Interviewer: The starting design is a nanobody against a STAS domain-containing protein from Planctomycetota.

The target sequence, possibly one domain of that protein: MSVKVEKYGNVAVLTPKEDLAGDIADVFTDKAKQVNAEGRFEVVIDCSEIDAFDSLGLEALLDLQARCEEDFGAVKLCGLSPTCAKILEITRLARRFETYADLEGAVRSFA

The starting nanobody: EVQLVESGGGVVQPGGSLRLSCVASRIDFRYAFFAWYRQTPGNQRDWLATIVSKAVTDYADSVKGRFTVSRDNAKNTVYLQMNSLRPEDTALYYCRDLLGDYWGQGTLVTVSS

How does it sit on the target?

Designer: All structures and outcomes here are computational predictions, judged at the interface rather than measured. Numbering is sequential along each chain, with no antibody scheme.

In the binder's first loop, CDR1, Phe33 rests against target Asp54, Ser55, Leu58 and Thr91, with Arg30 and Tyr31 alongside. From CDR2, Thr50, Val52 and Val56 cover target Ser55, Leu58, Leu62 and Thr91, while binder Ser53 hydrogen-bonds to target Glu59. CDR3's Leu98 and Leu99 meet target Ile90 and Ile87, and framework Trp47 leans on target Arg92.

Interviewer: What happens when the binder takes Phe33→Asn, replacing the ring against target Asp54, Ser55, Leu58 and Thr91?

Designer: That design scores below the start, and its placement on the target is uncertain. A small polar amide probably cannot replace the ring's broad nonpolar surface.

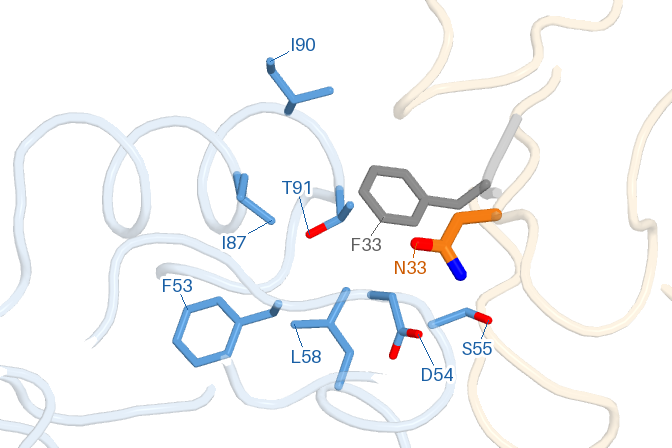
Phe33→Asn, with the old side chain gray, the new one orange, and target residues including Asp54, Leu58 and Thr91 blue. Only one of the repeated predictions is pictured each time, with dashes for its possible hydrogen bonds; the text goes by what most predictions agree on, which may be fewer bonds.

Interviewer: And Phe33→Thr, facing the same residues?

Designer: It also scores below the start, with no dependable arrangement to inspect. Threonine offers a methyl group, but is likely too short to span this patch.

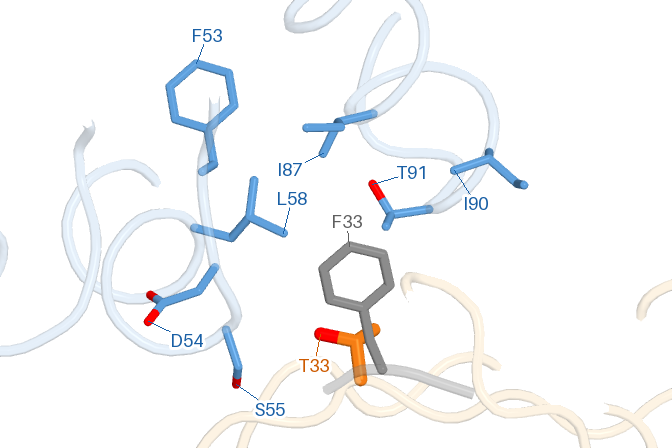
Phe33→Thr beside target Asp54, Ser55, Leu58 and Thr91.

Interviewer: Binder Val52 touches target Ser55, Leu58 and Thr91. How does Val52→Ile fare?

Designer: It scores below the start. The prediction doesn't settle on a binding position, so I can only suspect that there is little room for an extra carbon.

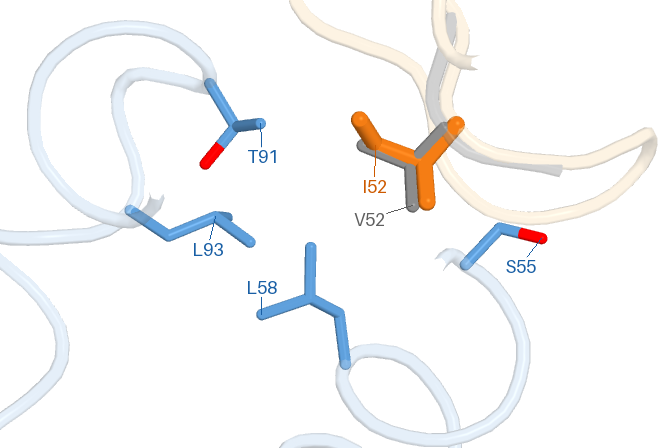
Val52→Ile, overlaid on the earlier design's pose, near target Ser55, Leu58 and Thr91.

Interviewer: What about Tyr31→Glu, where the tyrosine lies against target Asp54 and Leu56?

Designer: The swap scores below the start and leaves the contacts uncertain. A negative charge beside target Asp54 would plausibly be repelled.

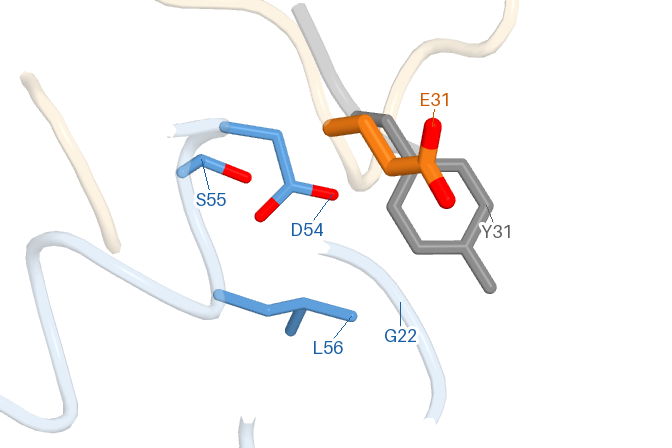
Tyr31→Glu near target Asp54, Ser55 and Leu56.

Interviewer: Back at the valine by target Ser55, Leu58 and Thr91, what does Val52→Gln do?

Designer: It scores below the start, which remains the working design. No reliable complex emerges, but together with isoleucine, this suggests that the site prefers a compact side chain to a larger one, polar or not.

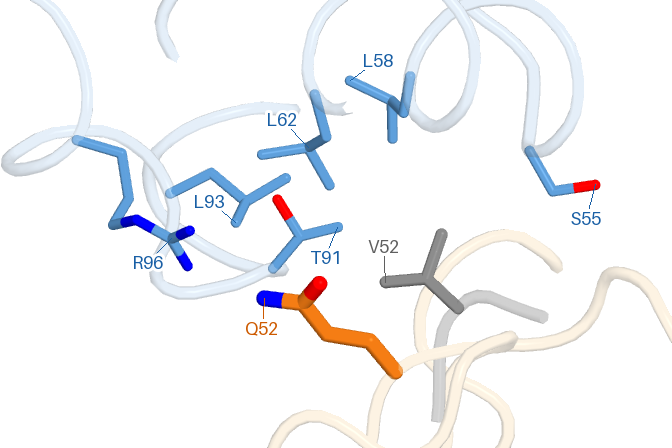
Val52→Gln among target Ser55, Leu58, Leu62 and Thr91.

Interviewer: Take Tyr31→Arg/Val56→Tyr. The old tyrosine meets target Asp54 and Leu56, and the valine meets target Leu62.

Designer: This pair scores far above the start and becomes the working design. Arg31 keeps the tyrosine's neighbours, adding a salt bridge to target Asp54 and a hydrogen bond between its backbone and that of target Ser55. Binder Tyr56 stretches along target Glu59, Leu62 and Asp63, hydrogen-bonding to Asp63's side chain and backbone. Target Ser55 also exchanges a bond with binder Arg30 for one with Val52. Charge pairing and longer reach may both help, though this design cannot apportion the credit.

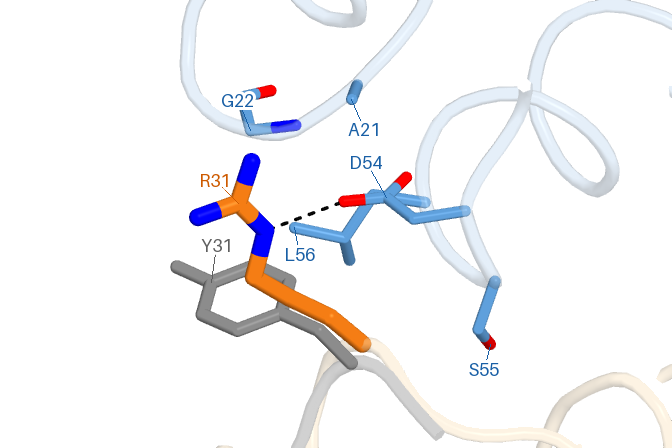
Tyr31→Arg with target Gly22, Asp54, Ser55 and Leu56.

Interviewer: Binder Leu98 rests on target Ile90. What comes of Leu98→Ile?

Designer: It scores below the working design. Isoleucine touches target Ile90 and Thr91, while binder Val52 loses contact with Thr91. Branching closer to the backbone may disturb the neighbouring fit.

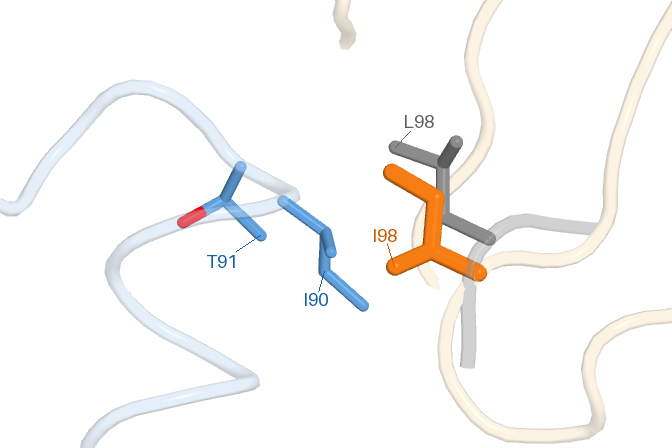
Leu98→Ile beside target Ile90 and Thr91.

Interviewer: And Tyr56→Trp, given that the tyrosine lines target Glu59 and Leu62 and bonds to Asp63?

Designer: Tryptophan scores below tyrosine. It reaches target Ala66 and still bonds to Asp63's side chain, but loses the bond to its backbone, and binder Val52 slips off target Thr91. The tyrosine hydroxyl seems better placed for this helix.

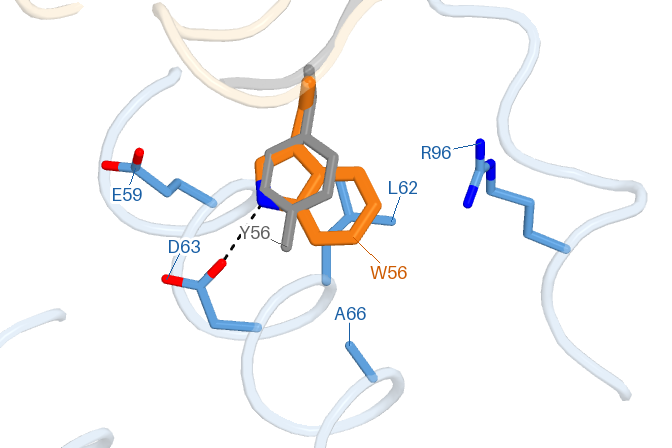
Tyr56→Trp along target Glu59, Leu62, Asp63 and Ala66.

Interviewer: How about Tyr56→Ile, against that same stretch of helix?

Designer: That scores far below the working design. Isoleucine still meets target Glu59 and Leu62 but loses Asp63 entirely, and the backbone bonds to target Ser55 return to their starting pattern. Nonpolar contact alone apparently cannot replace a ring tipped with a hydrogen-bond donor.

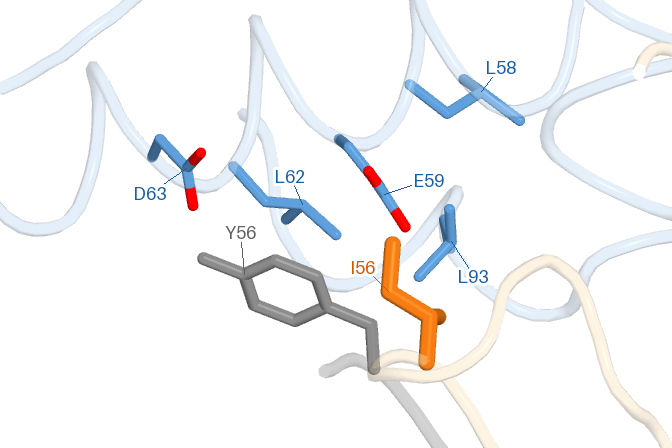
Tyr56→Ile near target Glu59, Leu62 and Asp63.

Interviewer: Binder Leu99 contacts target Ile87. What does Leu99→Met do?

Designer: The design scores about level with the working design, so leucine stays. Methionine touches the same target residue, suggesting that either nonpolar chain can serve.

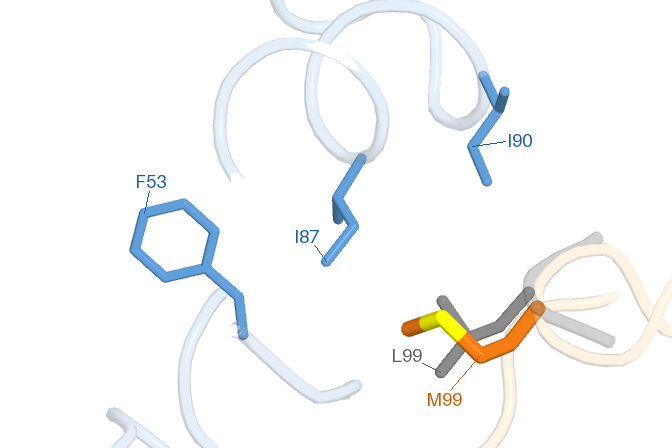
Leu99→Met near target Phe53, Ile87 and Ile90.

Interviewer: And Leu98→Tyr, replacing the leucine against target Ile90?

Designer: It scores far below the working design. Tyrosine contacts target Ile90 and Thr91 and hydrogen-bonds to Ile90's backbone, but binder Val52 loses Thr91, as with Leu98→Ile. Leucine's shape may fit better, although the contacts don't explain so large a drop.

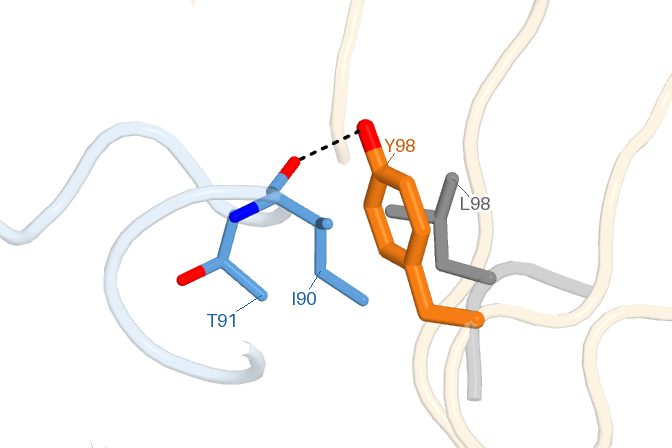
Leu98→Tyr beside target Ile90 and Thr91.

Interviewer: Binder Phe33 now touches target Ile87 as well as Asp54, Ser55, Leu58 and Thr91. What about Phe33→Lys?

Designer: Lysine scores far below the working design, with no trustworthy placement. Despite target Asp54 nearby, losing the ring and burying a charge beside nonpolar residues is probably costly.

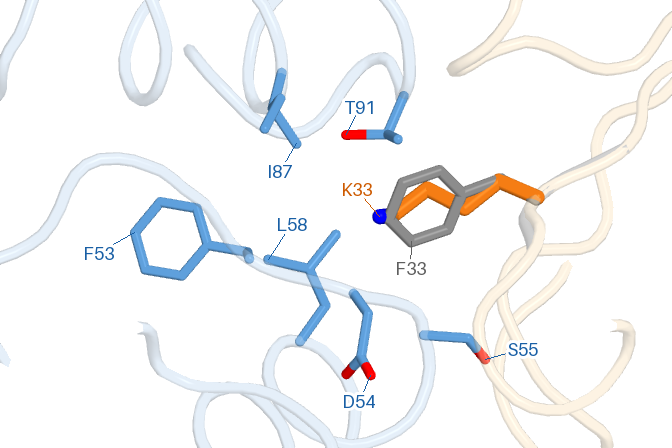
Phe33→Lys, overlaid on the earlier design's pose, among target Asp54, Leu58, Ile87 and Thr91.

Interviewer: Binder Arg31 pairs with target Asp54, touches Leu56 and bonds to Ser55's backbone. How does Arg31→Lys compare?

Designer: It scores far below the working design. Lysine still touches target Asp54, but the salt bridge and those other contacts disappear. Positive charge alone seems insufficient; arginine's longer reach and flat guanidinium group likely matter.

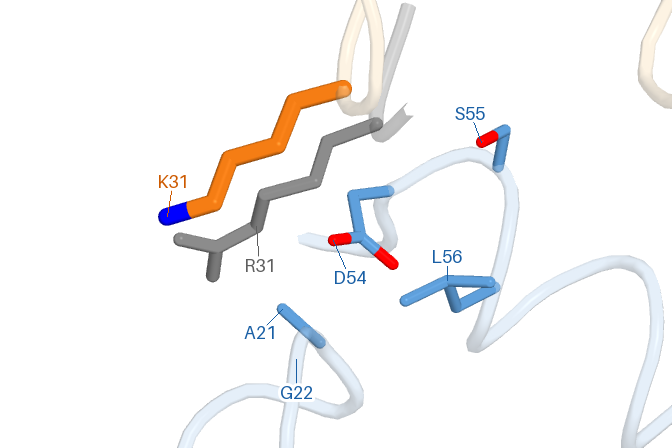
Arg31→Lys facing target Asp54, Ser55 and Leu56.

Interviewer: What of Arg30→Gly, where the arginine only grazes target Ser55 and Leu56?

Designer: This scores above the working design and is carried forward. Glycine makes equally little contact, so the contacts offer no explanation. Perhaps its flexibility lets the loop settle more comfortably.

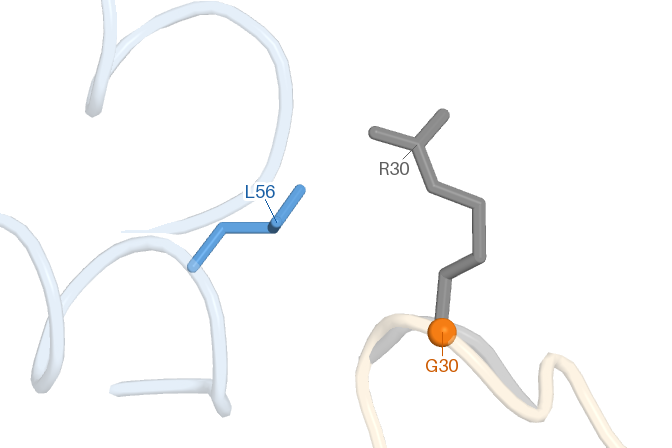
Arg30→Gly near target Leu56.

Interviewer: Binder Tyr56 now lies against target Glu59 and Leu62, bonding to Asp63's side chain and the backbones of Leu62 and Asp63. What happens with Tyr56→Val?

Designer: Restoring valine scores far below the working design. It keeps only the contact with target Leu62, and a new salt bridge from binder Asp58 to target Arg95 doesn't compensate. This isolates the tyrosine's contribution, which probably comes from its reach and hydrogen bonds.

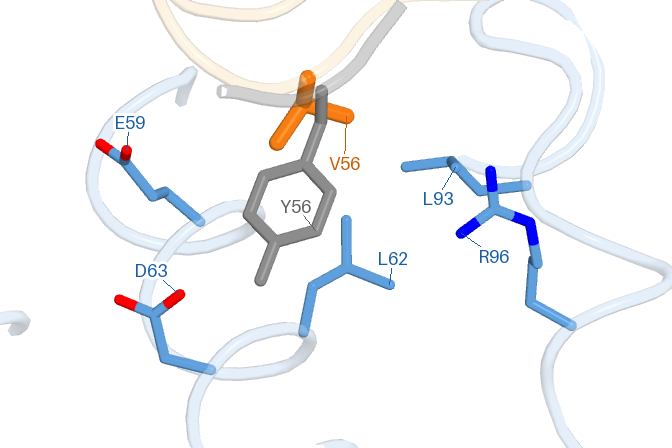
Tyr56→Val beside target Glu59, Leu62 and Asp63.

Interviewer: Consider Ser53→Gly/Leu98→Ile. The serine hydrogen-bonds to target Glu59, and the leucine touches target Ile90.

Designer: Together they score about the same as the working design, and neither is kept. Gly53 gives up target Glu59 and bonds through its backbone to target Ser55, while Ile98 retains target Ile90. Several surrounding contacts shift too. Glycine might offset the cost seen earlier for isoleucine, but its effect alone is unknown.

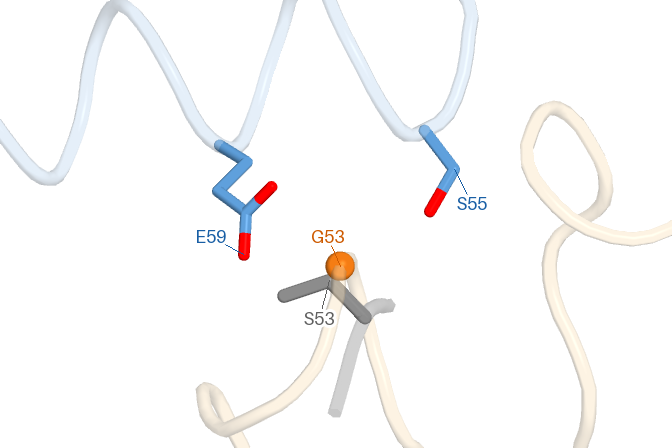
Ser53→Gly with target Ser55 and Glu59.

Interviewer: Binder Asp58 forms a salt bridge with target Arg92. What does Asp58→Trp do?

Designer: The design scores above the working design and takes its place. Tryptophan lies against target Leu62, Thr91 and Leu93 and hydrogen-bonds to Thr91's backbone, as binder Thr50 now does too. Among other shifts, binder Leu99 moves from target Ile87 to Asp54, and binder Arg31 leaves target Leu56. Covering this largely nonpolar patch is plausibly worth more than a salt bridge that competes with water.

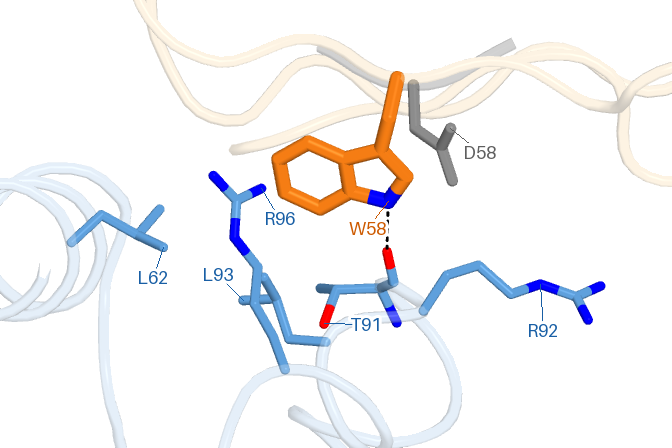
Asp58→Trp among target Leu62, Thr91, Arg92 and Leu93.

Interviewer: How about Arg31→Ser/Asp101→Ser? The arginine engages target Asp54 and Ser55, while the aspartate just brushes target Lys86.

Designer: The pair scores far below the working design. Ser31 keeps the backbone bond to target Ser55 and still touches Asp54, but cannot form a salt bridge, and Ser101 makes no consistent contact. The missing bridge is the likelier cause, given the lysine result, though the swaps aren't separated here.

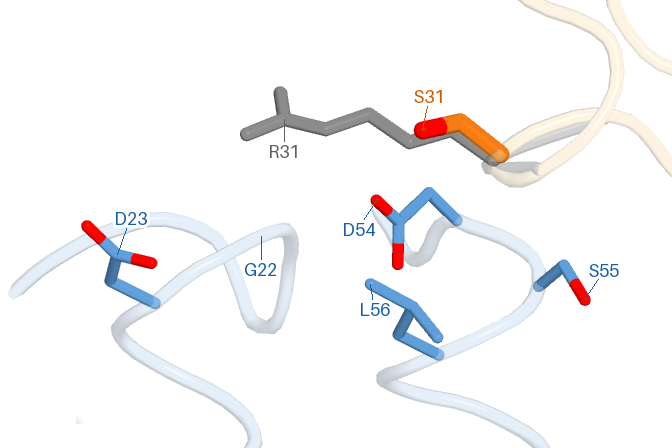
Arg31→Ser near target Asp54, Ser55 and Leu56.

Interviewer: With Trp58 present, binder Tyr56 still lines target Glu59, Leu62 and Asp63. How does Tyr56→Val fare in this setting?

Designer: It scores far below the working design. Valine touches only target Glu59, the tyrosine's hydrogen bonds vanish, and binder Thr50 loses its bond to target Thr91. The nearby tryptophan apparently cannot take over the tyrosine's role.

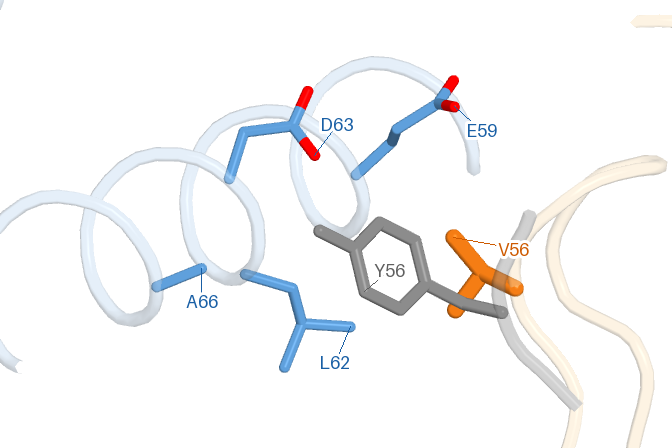
Tyr56→Val along target Glu59, Leu62, Asp63 and Ala66.

Interviewer: Which design is best overall?

Designer: The one carrying Arg30→Gly/Tyr31→Arg/Val56→Tyr/Asp58→Trp. It scores far above the start, and its interface is predicted with confidence, although whether it really binds is unknown.

Its sequence: EVQLVESGGGVVQPGGSLRLSCVASRIDFGRAFFAWYRQTPGNQRDWLATIVSKAYTWYADSVKGRFTVSRDNAKNTVYLQMNSLRPEDTALYYCRDLLGDYWGQGTLVTVSS

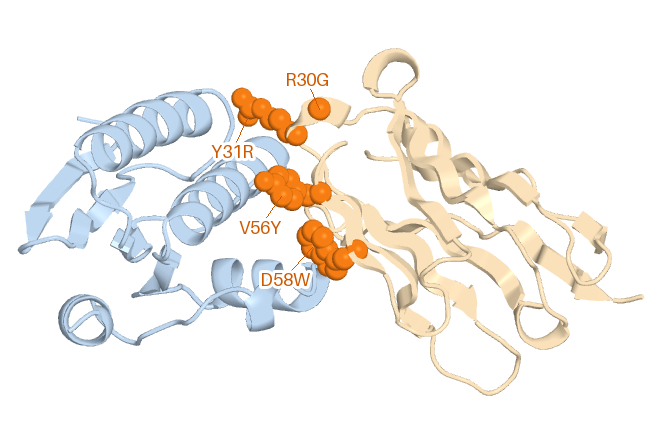
The whole final complex, with the target pale blue, the binder pale orange, and side chains that differ from the start as orange spheres.

Interviewer: So what does this target want from a binder?

Designer: The predictions favor aromatic rings over its nonpolar patches, flanked by well-placed polar bonds. On the binder, that means phenylalanine at 33 against target Leu58, Ile87 and Thr91, and tryptophan at 58 over target Leu62 and Leu93. It also means arginine at 31 to pair with target Asp54, and tyrosine at 56 to hydrogen-bond with the helix at target Asp63.

Around those, they favor compact valine at binder position 52, leucine at 98 and glycine over arginine at 30, while 99 accepts leucine or methionine. They argue against small polar or charged residues at 33, larger ones at 52, and anything at 31 or 56 that gives up the salt bridge or the hydroxyl's bonds. Even close substitutes, such as lysine for arginine or isoleucine for leucine, can weaken predicted binding, so shape appears to matter along with chemical class.